User: What is the target, and where does the antibody sit on it?

Target sequence: MKVSSTPREIKAPIALVFAKVSNFENLRPLAEKGAVGGVSIVVQNRDTCFLETSIVGNIELTIVQREEPTLVSVSPKGAPVNGSLSLILTPLSEETTSLTLTLEADVPIFAKAMVAKPMSEGVEKVAELLSSISFN

Starting heavy and light variable domains: VH: EVQLVESGGGLVQPGGSLRLSCAASGFTLSDHSISWVRQAPGKGPEWVANISNDDDEIHYVDSVKGRFTISRDNAKNSLYLQMNSLRAEDTAVYYCARFEEKNGAFKYWGQGTLVTVSS VL: DIQMTQSPSSLSASVGDRVTVTCRASEFVYIFLNWYQQKPGKAPKVLIYAADNLESGVPSRFSGSGSGTDFTLTISSLQPEDFATYYCQQLFSETLTFGQGTKLEIK

Predicted starting complex, target first:
């Protein structure tokens, strides 16, 4: 099962966007805001953060691949199913970048219908939050 | 009106074969996940097989793998269960049931067709 | 396969009683649990989906609770039409399983 956010336009060069979103330390301002939409973030280091969710509990996210400047691959641990999270960057111009977040998960056949909408909404919200950080 | 009507049940000897049909009306069968669920006399329901609305993904309970085949015919808006190498423990009322993705439950069921496997 | 164990296997109750039926899964199924009612000679009828959501057209005296492995169906004030067998069903795994049932009889 695969869900993607809508593409988000960021007014910054792709190299700068990649540098920011490929380092979880840059998410600390979001972590300080507390829970947003039932999800809170705890940053451990540049490679690892934790999501605390009301539904599935604590999920460890680890950056497992950085393909500069277009792809950050993230592996979740502690989720009920195996999955992968991909942060995809596309240059729209020299000063503008498109950000898309894609979640792929091995959801059981009869659970797909019940989780499709929450998964899609969650992916959209995370993409929104990532695009809201400072790209100076 | 959503309706499911099973047919093709009957008395069959062990090792025999039988083909069940489920005629759907009031909806397009290929738009939904549809299961066969059986219930032996005096027992709870047992899920047997499902064909999904996506990519026609098919799943079976282990006890029927290799013996039963679920299929559908979109032109006839019908679901089938081909049952081969039948055993006494396959004796049950067989229902077809439509999975409701909105709710994650089997809301629409037929009235069932009885399969008896006996010497 | 995830085994679903219901308790009690049967019970007798009177109209107006509060009735509770429990269901335990052998593995964690989160909220992926449904409750069905079945009367003799009829197919099961869904009452509760996703542990605690009431199906459309089902009376509000029915409620569900629980998550993970332990689940409860409650009938707050038993009516004559509620005498039936009740089944829980998990749908977290690729192979669905039902409980063995709880038969609710008139006292």
């Amino acid at each position: 099962m695969k869900v993607s956010s809508t593409p988000r336009e960021i007014k910054a060069p792709i190299a700068l966007v990649f540098a920011k979103v490929s380092n979880f330390e840059n998410l600390r301002p979001l972590a300080e805001k507390g829970a947003v939409g039932g999800v809170s973030i705890v940053v451990q280091n540049r490679d690892t953060c934790f999501l605390e969710t009301s539904i599935v509990g604590n999920i460890e996210l680890t950056i497992v691949q950085r393909e500069e400047p277009t792809l950050v691959s993230v592996s979740p641990k502690g989720a009920p199913v195996n999955g992968s999270l991909s942060l995809i960057l596309t240059p729209l111009s020299e000063e503008t970048t498109s950000l898309t977040l894609t979640l792929e998960a091995d959801v059981p056949i009869f659970a797909k219908a019940m989780v499709a909408k929450p998964m899609s909404e969650g992916v959209e919200k995370v993409a929104e939050l990532l695009s809201s950080i400072s790209f100076n | 009106e959503v309706q499911l009507v099973e047919s093709g049940g009957g008395l069959v000897q062990p090792g025999g074969s039988l083909r069940l049909s489920c005629a759907a009306s009031g909806f397009t069968l290929s738009d939904h996940s549809i299961s066969w669920v059986r219930q032996a006399p005096g027992k709870g329901p047992e899920w047997v097989a499902n064909i999904s609305n996506d990519d026609d993904e098919i799943h079976y309970v282990d006890s029927v793998k290799g013996r039963f085949t679920i299929s559908r015919d979109n032109a006839k808006n019908s679901l089938y269960l081909q049952m081969n190498s039948l055993r006494a423990e396959d004796t049950a009322v067989y229902y077809c049931a439509r999975f409701e993705e909105k709710n994650g439950a089997f809301k629409y069921w037929g009235q069932g067709t009885l399969v008896t496997v006996s010497s | 396969d995830i085994q679903m164990t219901q308790s009690p296997s049967s019970l007798s109750a009177s109209v107006g009683d509060r009735v509770t039926v429990t269901c335990r899964a052998s593995e964690f199924v989160y909220i992926f649990l449904n409750w069905y009612q079945q009367k003799p000679g009829k197919a099961p009828k869904v009452l509760i989906y996703a542990a605690d959501n009431l199906e459309s057209g089902v009376p509000s005296r029915f409620s569900g609770s629980g998550s993970g492995t332990d689940f409860t169906l409650t009938i707050s004030s038993l009516q004559p039409e509620d005498f039936a067998t009740y089944y829980c069903q998990q749908l977290f795994s690729e192979t669905l399983t039902f409980g063995q049932g709880t038969k609710l009889e008139i006292k």

Reply: The target is a Porphyromonas protein of the polyketide cyclase/dehydrase and lipid transport family. Its site is largely hydrophobic: loop residues Ile55, Val56, Pro80, Val81 and Pro108 through Ala111, followed by helical Ala113, Met114 and Val115.

All structures and outcomes here are computed predictions, with no binding measurements behind them. Numbering runs sequentially along each chain, and each trial is compared with the parent sequence, the best design so far.

User: What does heavy F99V do in CDR-H3?

Reply: Predicted affinity is about the same, so Phe99 stays. Valine still packs against target Phe110, suggesting that an aromatic ring is optional. Elsewhere, light Ala50 and Leu91 gain contact with target Met114, while heavy Glu101 loses target Ala113.

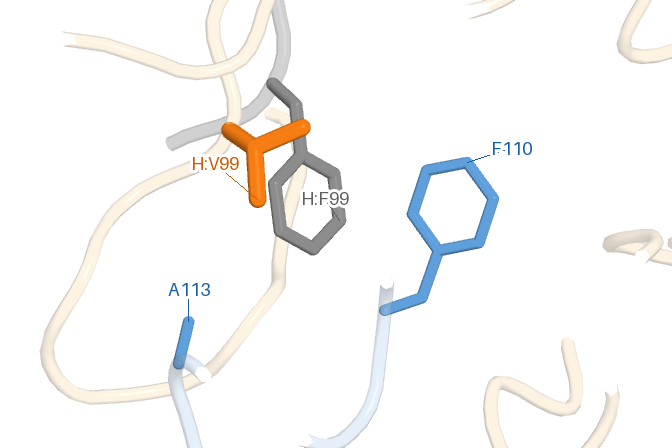
Heavy F99V near target Phe110 and Ala113, with the old side chain gray, the new one orange and target residues blue. These views use one predicted model apiece and draw its polar contacts as dashes; the discussion ignores those that don't recur across predictions.

User: And heavy H59I, in CDR-H2?

Reply: It leaves predicted affinity essentially unchanged. Histidine and isoleucine both rest against target Ile109, and the more hydrophobic side chain brings no evident advantage. His59 remains.

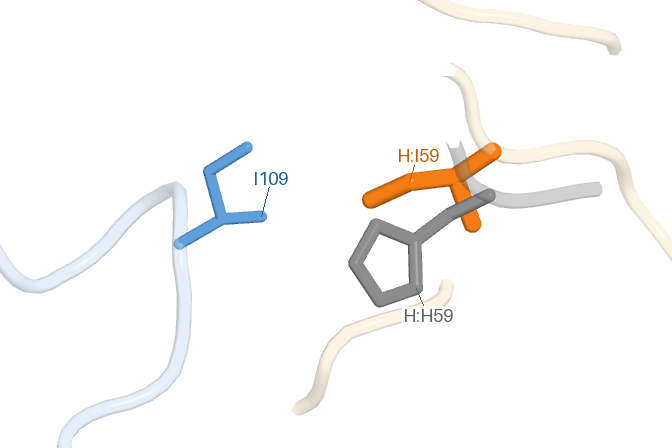
Heavy H59I beside target Ile109.

User: What about heavy N103R + light E94D?

Reply: Predicted affinity is higher, and the pair enters the parent sequence. In CDR-H3, position 103 only grazes target Met114 with either side chain. In CDR-L3, Glu94 brushes target Phe110, whereas the shorter Asp94 hydrogen-bonds to the backbone of target Ile109. Light Phe92 also gains target Pro108, and heavy Phe106 loses Phe110. The hydrogen bond is a plausible cause, but neither substitution is tested alone.

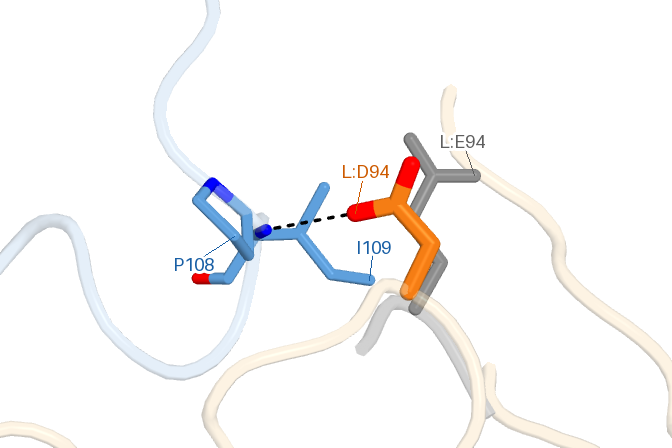
Light E94D with target Pro108 and Ile109.

User: How does light S93P fare in CDR-L3?

Reply: Predicted affinity is much lower, so serine stays. Ser93 makes only glancing contact with target Pro108 and Phe110, yet with proline the complex cannot be placed reliably. Proline restricts the backbone and removes an amide hydrogen, which may distort the loop carrying light Phe92 and Asp94.

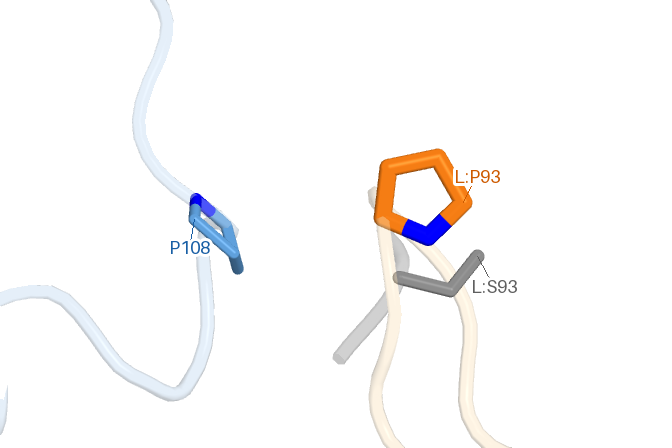
Light S93P near target Pro108.

User: What happens with heavy H59Y?

Reply: There is little change in predicted affinity, and histidine is retained. Tyrosine lies against target Ile109 just as histidine and isoleucine do, so this contact appears tolerant of different shapes.

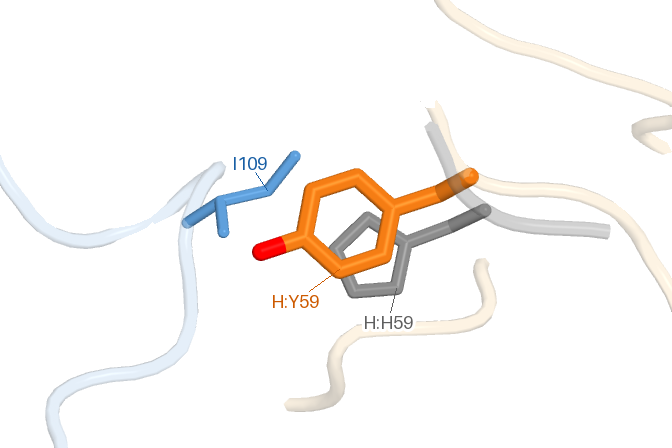
Heavy H59Y beside target Ile109.

User: And light A50L + L96Y?

Reply: The pair gives much lower predicted affinity and is dropped. In the parent sequence, Ala50 in CDR-L2 skims target Met114, and Leu96 in CDR-L3 packs against target Phe110. The variant has no dependable modelled arrangement. Both substitutions add bulk, so crowding is possible, but either could be responsible.

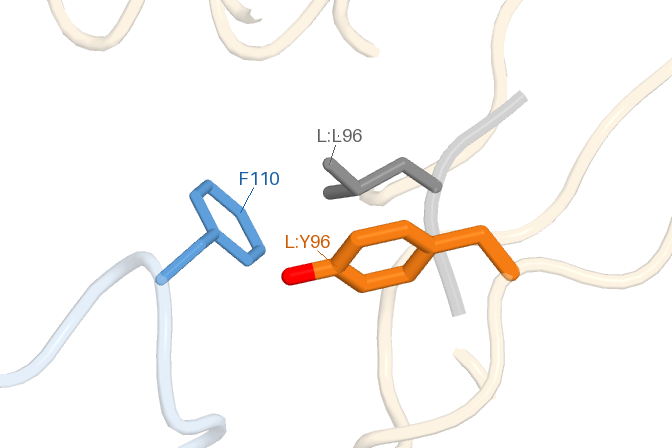
Light L96Y with target Phe110.

User: What does light Y30I do in CDR-L1?

Reply: Predicted affinity is higher, and Ile30 joins the parent sequence. Both side chains pack against target Pro80, so the contacts alone do not explain the gain. A compact aliphatic group may fit the proline ring better than a long phenol does.

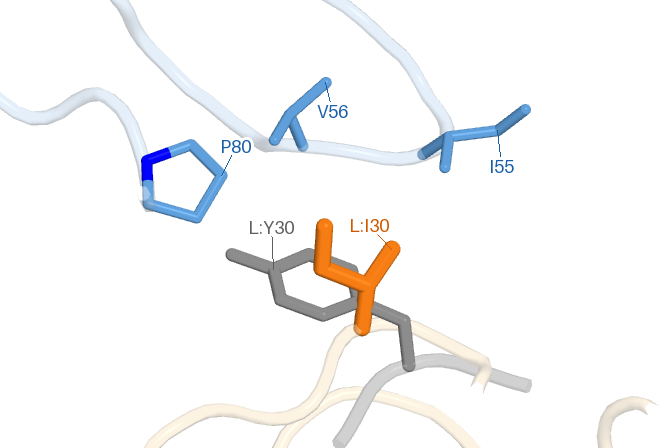
Light Y30I with target Ile55, Val56 and Pro80.

User: How about heavy F99G?

Reply: Here predicted affinity is lower, so Phe99 is kept. Glycine has no side chain to meet target Phe110 and makes no stable target contact. Since valine is tolerated, the position seems to need some hydrophobic bulk, though glycine may also loosen the loop.

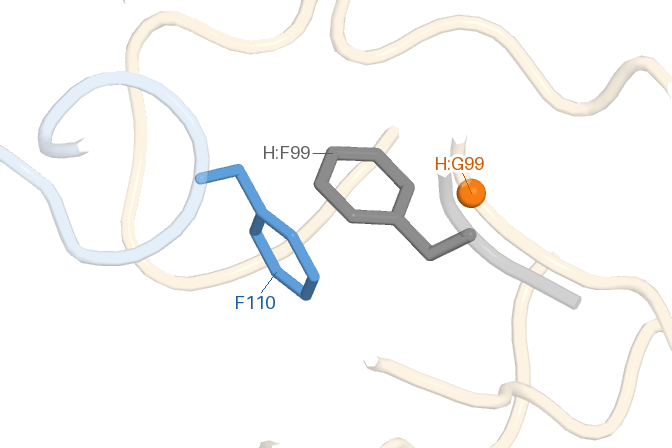
Heavy F99G near target Phe110.

User: What comes of light F92L + S93Y?

Reply: Predicted affinity is far lower, and neither is kept. Phe92 spans target Pro80, Val81, Pro108 and Ala111, while leucine holds only Pro80. Tyr93 grazes Pro80 and Pro108 where serine grazes Pro108 and Phe110, and light Asp94 loses its hydrogen bond to target Ile109. Lost packing and a shifted loop could both contribute.

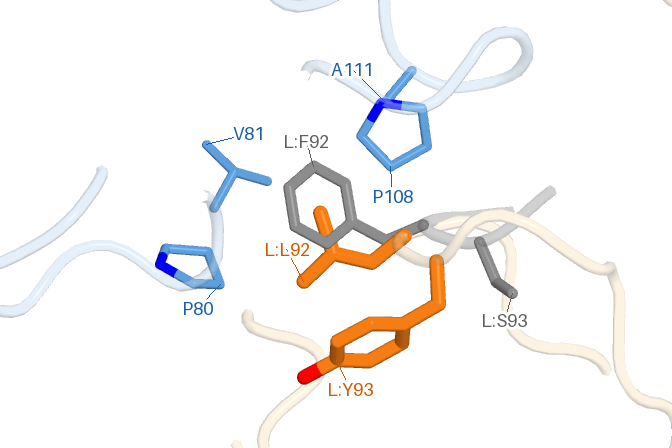
Light F92L + S93Y with target Pro80, Val81, Pro108 and Ala111.

User: And light L96V?

Reply: Predicted affinity holds about level, so Leu96 remains. Valine preserves the packing against target Phe110. Heavy Phe106 also regains Phe110 and heavy Glu101 reaches target Ala113, perhaps offsetting the smaller side chain.

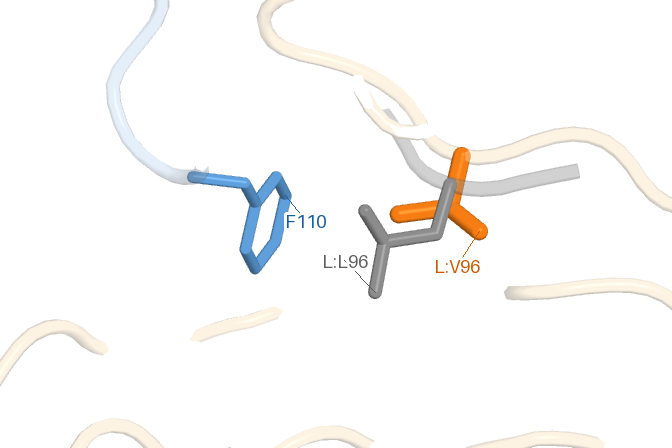
Light L96V beside target Phe110.

User: What about light L91I + F92L, both in CDR-L3?

Reply: This trial gives lower predicted affinity and is set aside. Ile91 packs against target Phe110 as leucine does, but Leu92 gives up Pro80 and Val81 and only brushes Pro108 and Ala111. Light Asp94 gains contact with Pro108. Both trials containing F92L lose packing, which suggests the broad ring matters, although that substitution is never isolated.

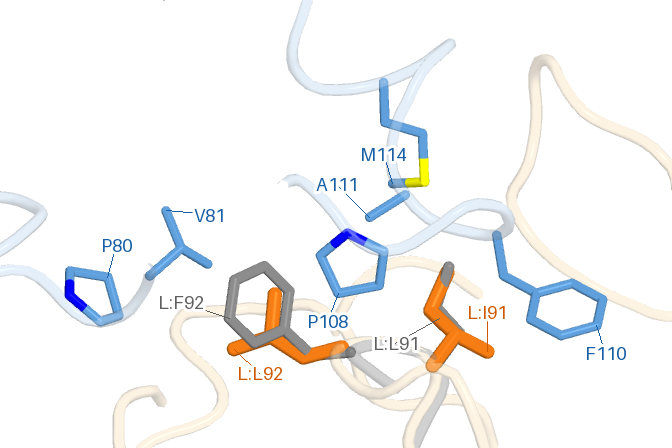
Light L91I + F92L with target Pro80, Val81, Pro108, Phe110, Ala111 and Met114.

User: What does light L91N do?

Reply: It yields higher predicted affinity, and Asn91 is carried forward. Leucine packs against target Phe110, whereas asparagine hydrogen-bonds to that residue's backbone. Light Phe32 loses contact with target Ala111. Even a hydrophobic loop has polar backbone groups, and satisfying one probably outweighs the lost packing.

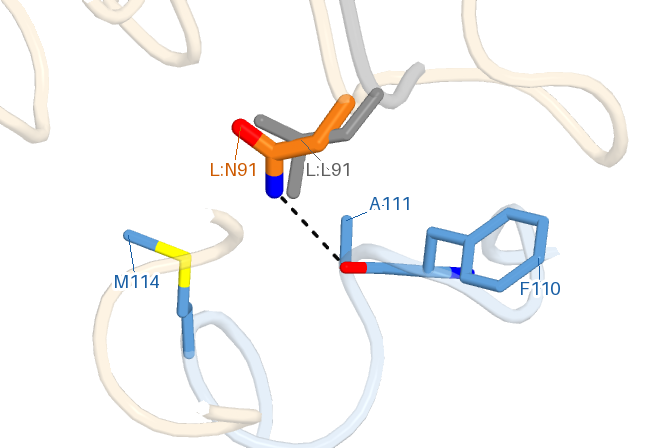
Light L91N with target Phe110, Ala111 and Met114.

User: How does light L96T compare?

Reply: Predicted affinity is lower, so leucine stays. Threonine still meets target Phe110, but light Asn91 loses its hydrogen bond. New contacts from heavy Glu101 to target Ala113, heavy Phe106 to Phe110 and light Phe32 to Ala111 do not make up for it. The lost bond or the hydroxyl beside a nonpolar ring may explain the drop; the similarly sized valine is tolerated, though in a parent sequence without Asn91.

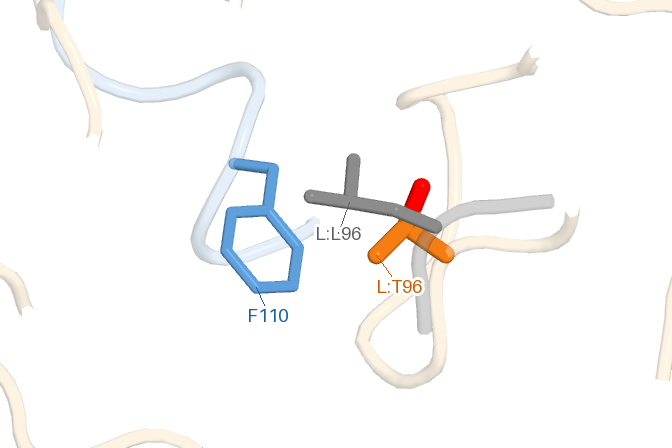
Light L96T beside target Phe110.

User: And light F32W, in CDR-L1?

Reply: The result is lower predicted affinity, and Phe32 remains. Both rings lie against target Met114 and Val115, so the contacts offer no clear reason. The larger indole may fit this helical surface less well.

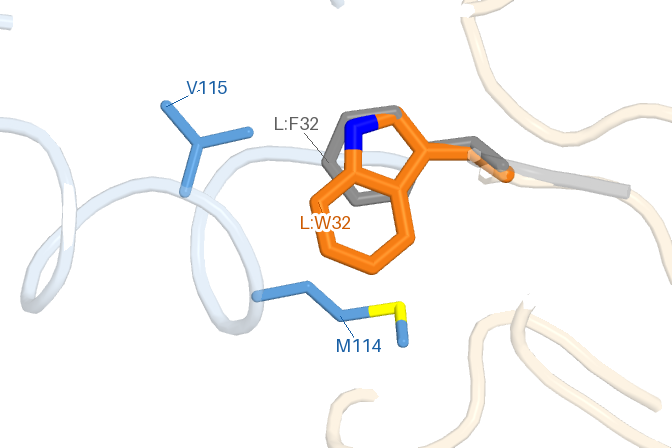
Light F32W with target Met114 and Val115.

User: What about light T95S, in CDR-L3?

Reply: Predicted affinity hardly moves, and Thr95 is retained. Either residue makes only marginal contact with target Phe110, so the methyl group seems to contribute little.

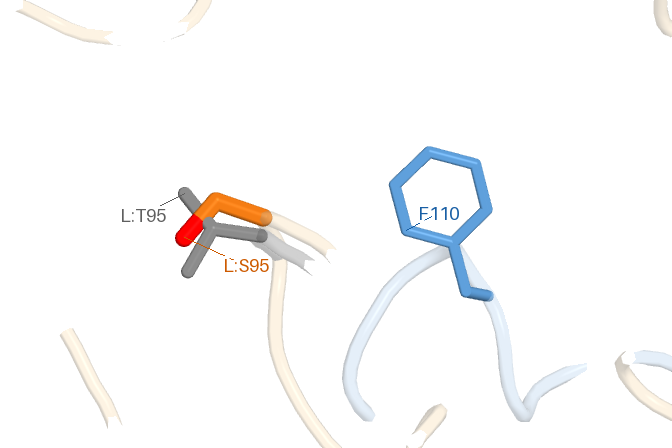
Light T95S near target Phe110.

User: How does heavy N50M fare in CDR-H2?

Reply: Predicted affinity is comparable, so Asn50 stays. Asparagine and methionine both pack against target Phe110, and a longer, less polar side chain offers no apparent benefit.

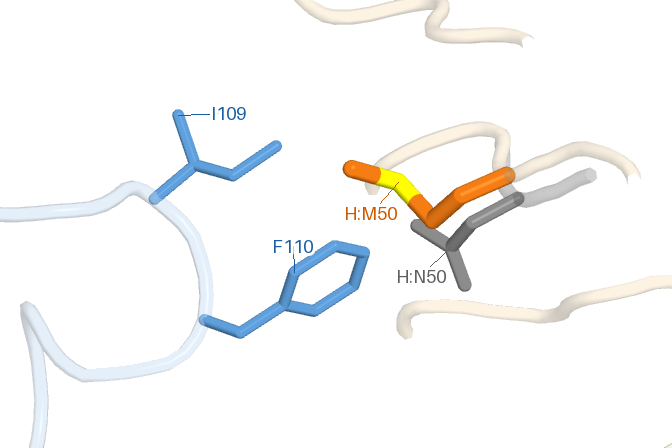
Heavy N50M with target Ile109 and Phe110.

User: And light I30V?

Reply: Predicted affinity is roughly unchanged, leaving Ile30 in place. Valine keeps the contact with target Pro80, consistent with a compact branched side chain being sufficient there.

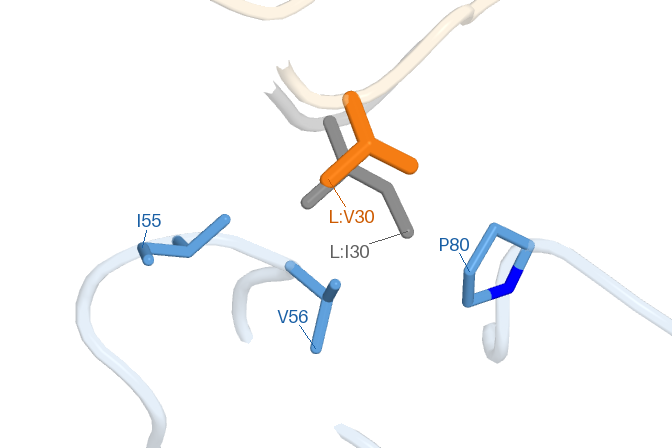
Light I30V with target Ile55, Val56 and Pro80.

User: Which design is best overall?

Reply: It combines heavy N103R with light Y30I + L91N + E94D. Its predicted affinity is much higher than that of the starting design, and its interface is modelled with confidence.

Final sequences: VH: EVQLVESGGGLVQPGGSLRLSCAASGFTLSDHSISWVRQAPGKGPEWVANISNDDDEIHYVDSVKGRFTISRDNAKNSLYLQMNSLRAEDTAVYYCARFEEKRGAFKYWGQGTLVTVSS VL: DIQMTQSPSSLSASVGDRVTVTCRASEFVIIFLNWYQQKPGKAPKVLIYAADNLESGVPSRFSGSGSGTDFTLTISSLQPEDFATYYCQQNFSDTLTFGQGTKLEIK

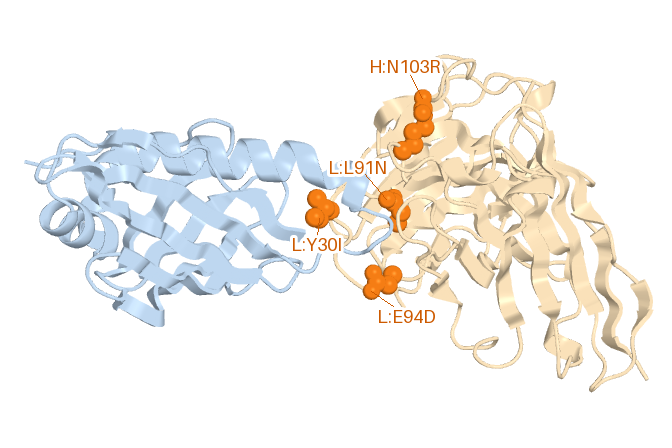
The final complex, with the target pale blue, the binder pale orange and side chains that differ from the start as orange spheres.

User: What does this target want from a binder?

Reply: The predictions favor enclosing target Phe110 with heavy framework Trp47, heavy Asn50 and Phe99, and light Leu96. Heavy 99 and light 96 suit nonpolar side chains, with valine tolerated at each. Short polar residues, light Asn91 and Asp94, supply hydrogen bonds to the backbone of target Phe110 and Ile109, while heavy 59 accepts varied side chains against Ile109.

Around target Pro80, they favor isoleucine or valine at light 30 and probably phenylalanine at light 92, with light Phe28 also covering target Val56. Light Phe32 suits target Met114 and Val115.

They disfavor glycine at heavy 99, proline at light 93, threonine at light 96 and tryptophan at light 32. The light pairs A50L + L96Y, F92L + S93Y and L91I + F92L are also best avoided, although the share of each substitution is unresolved.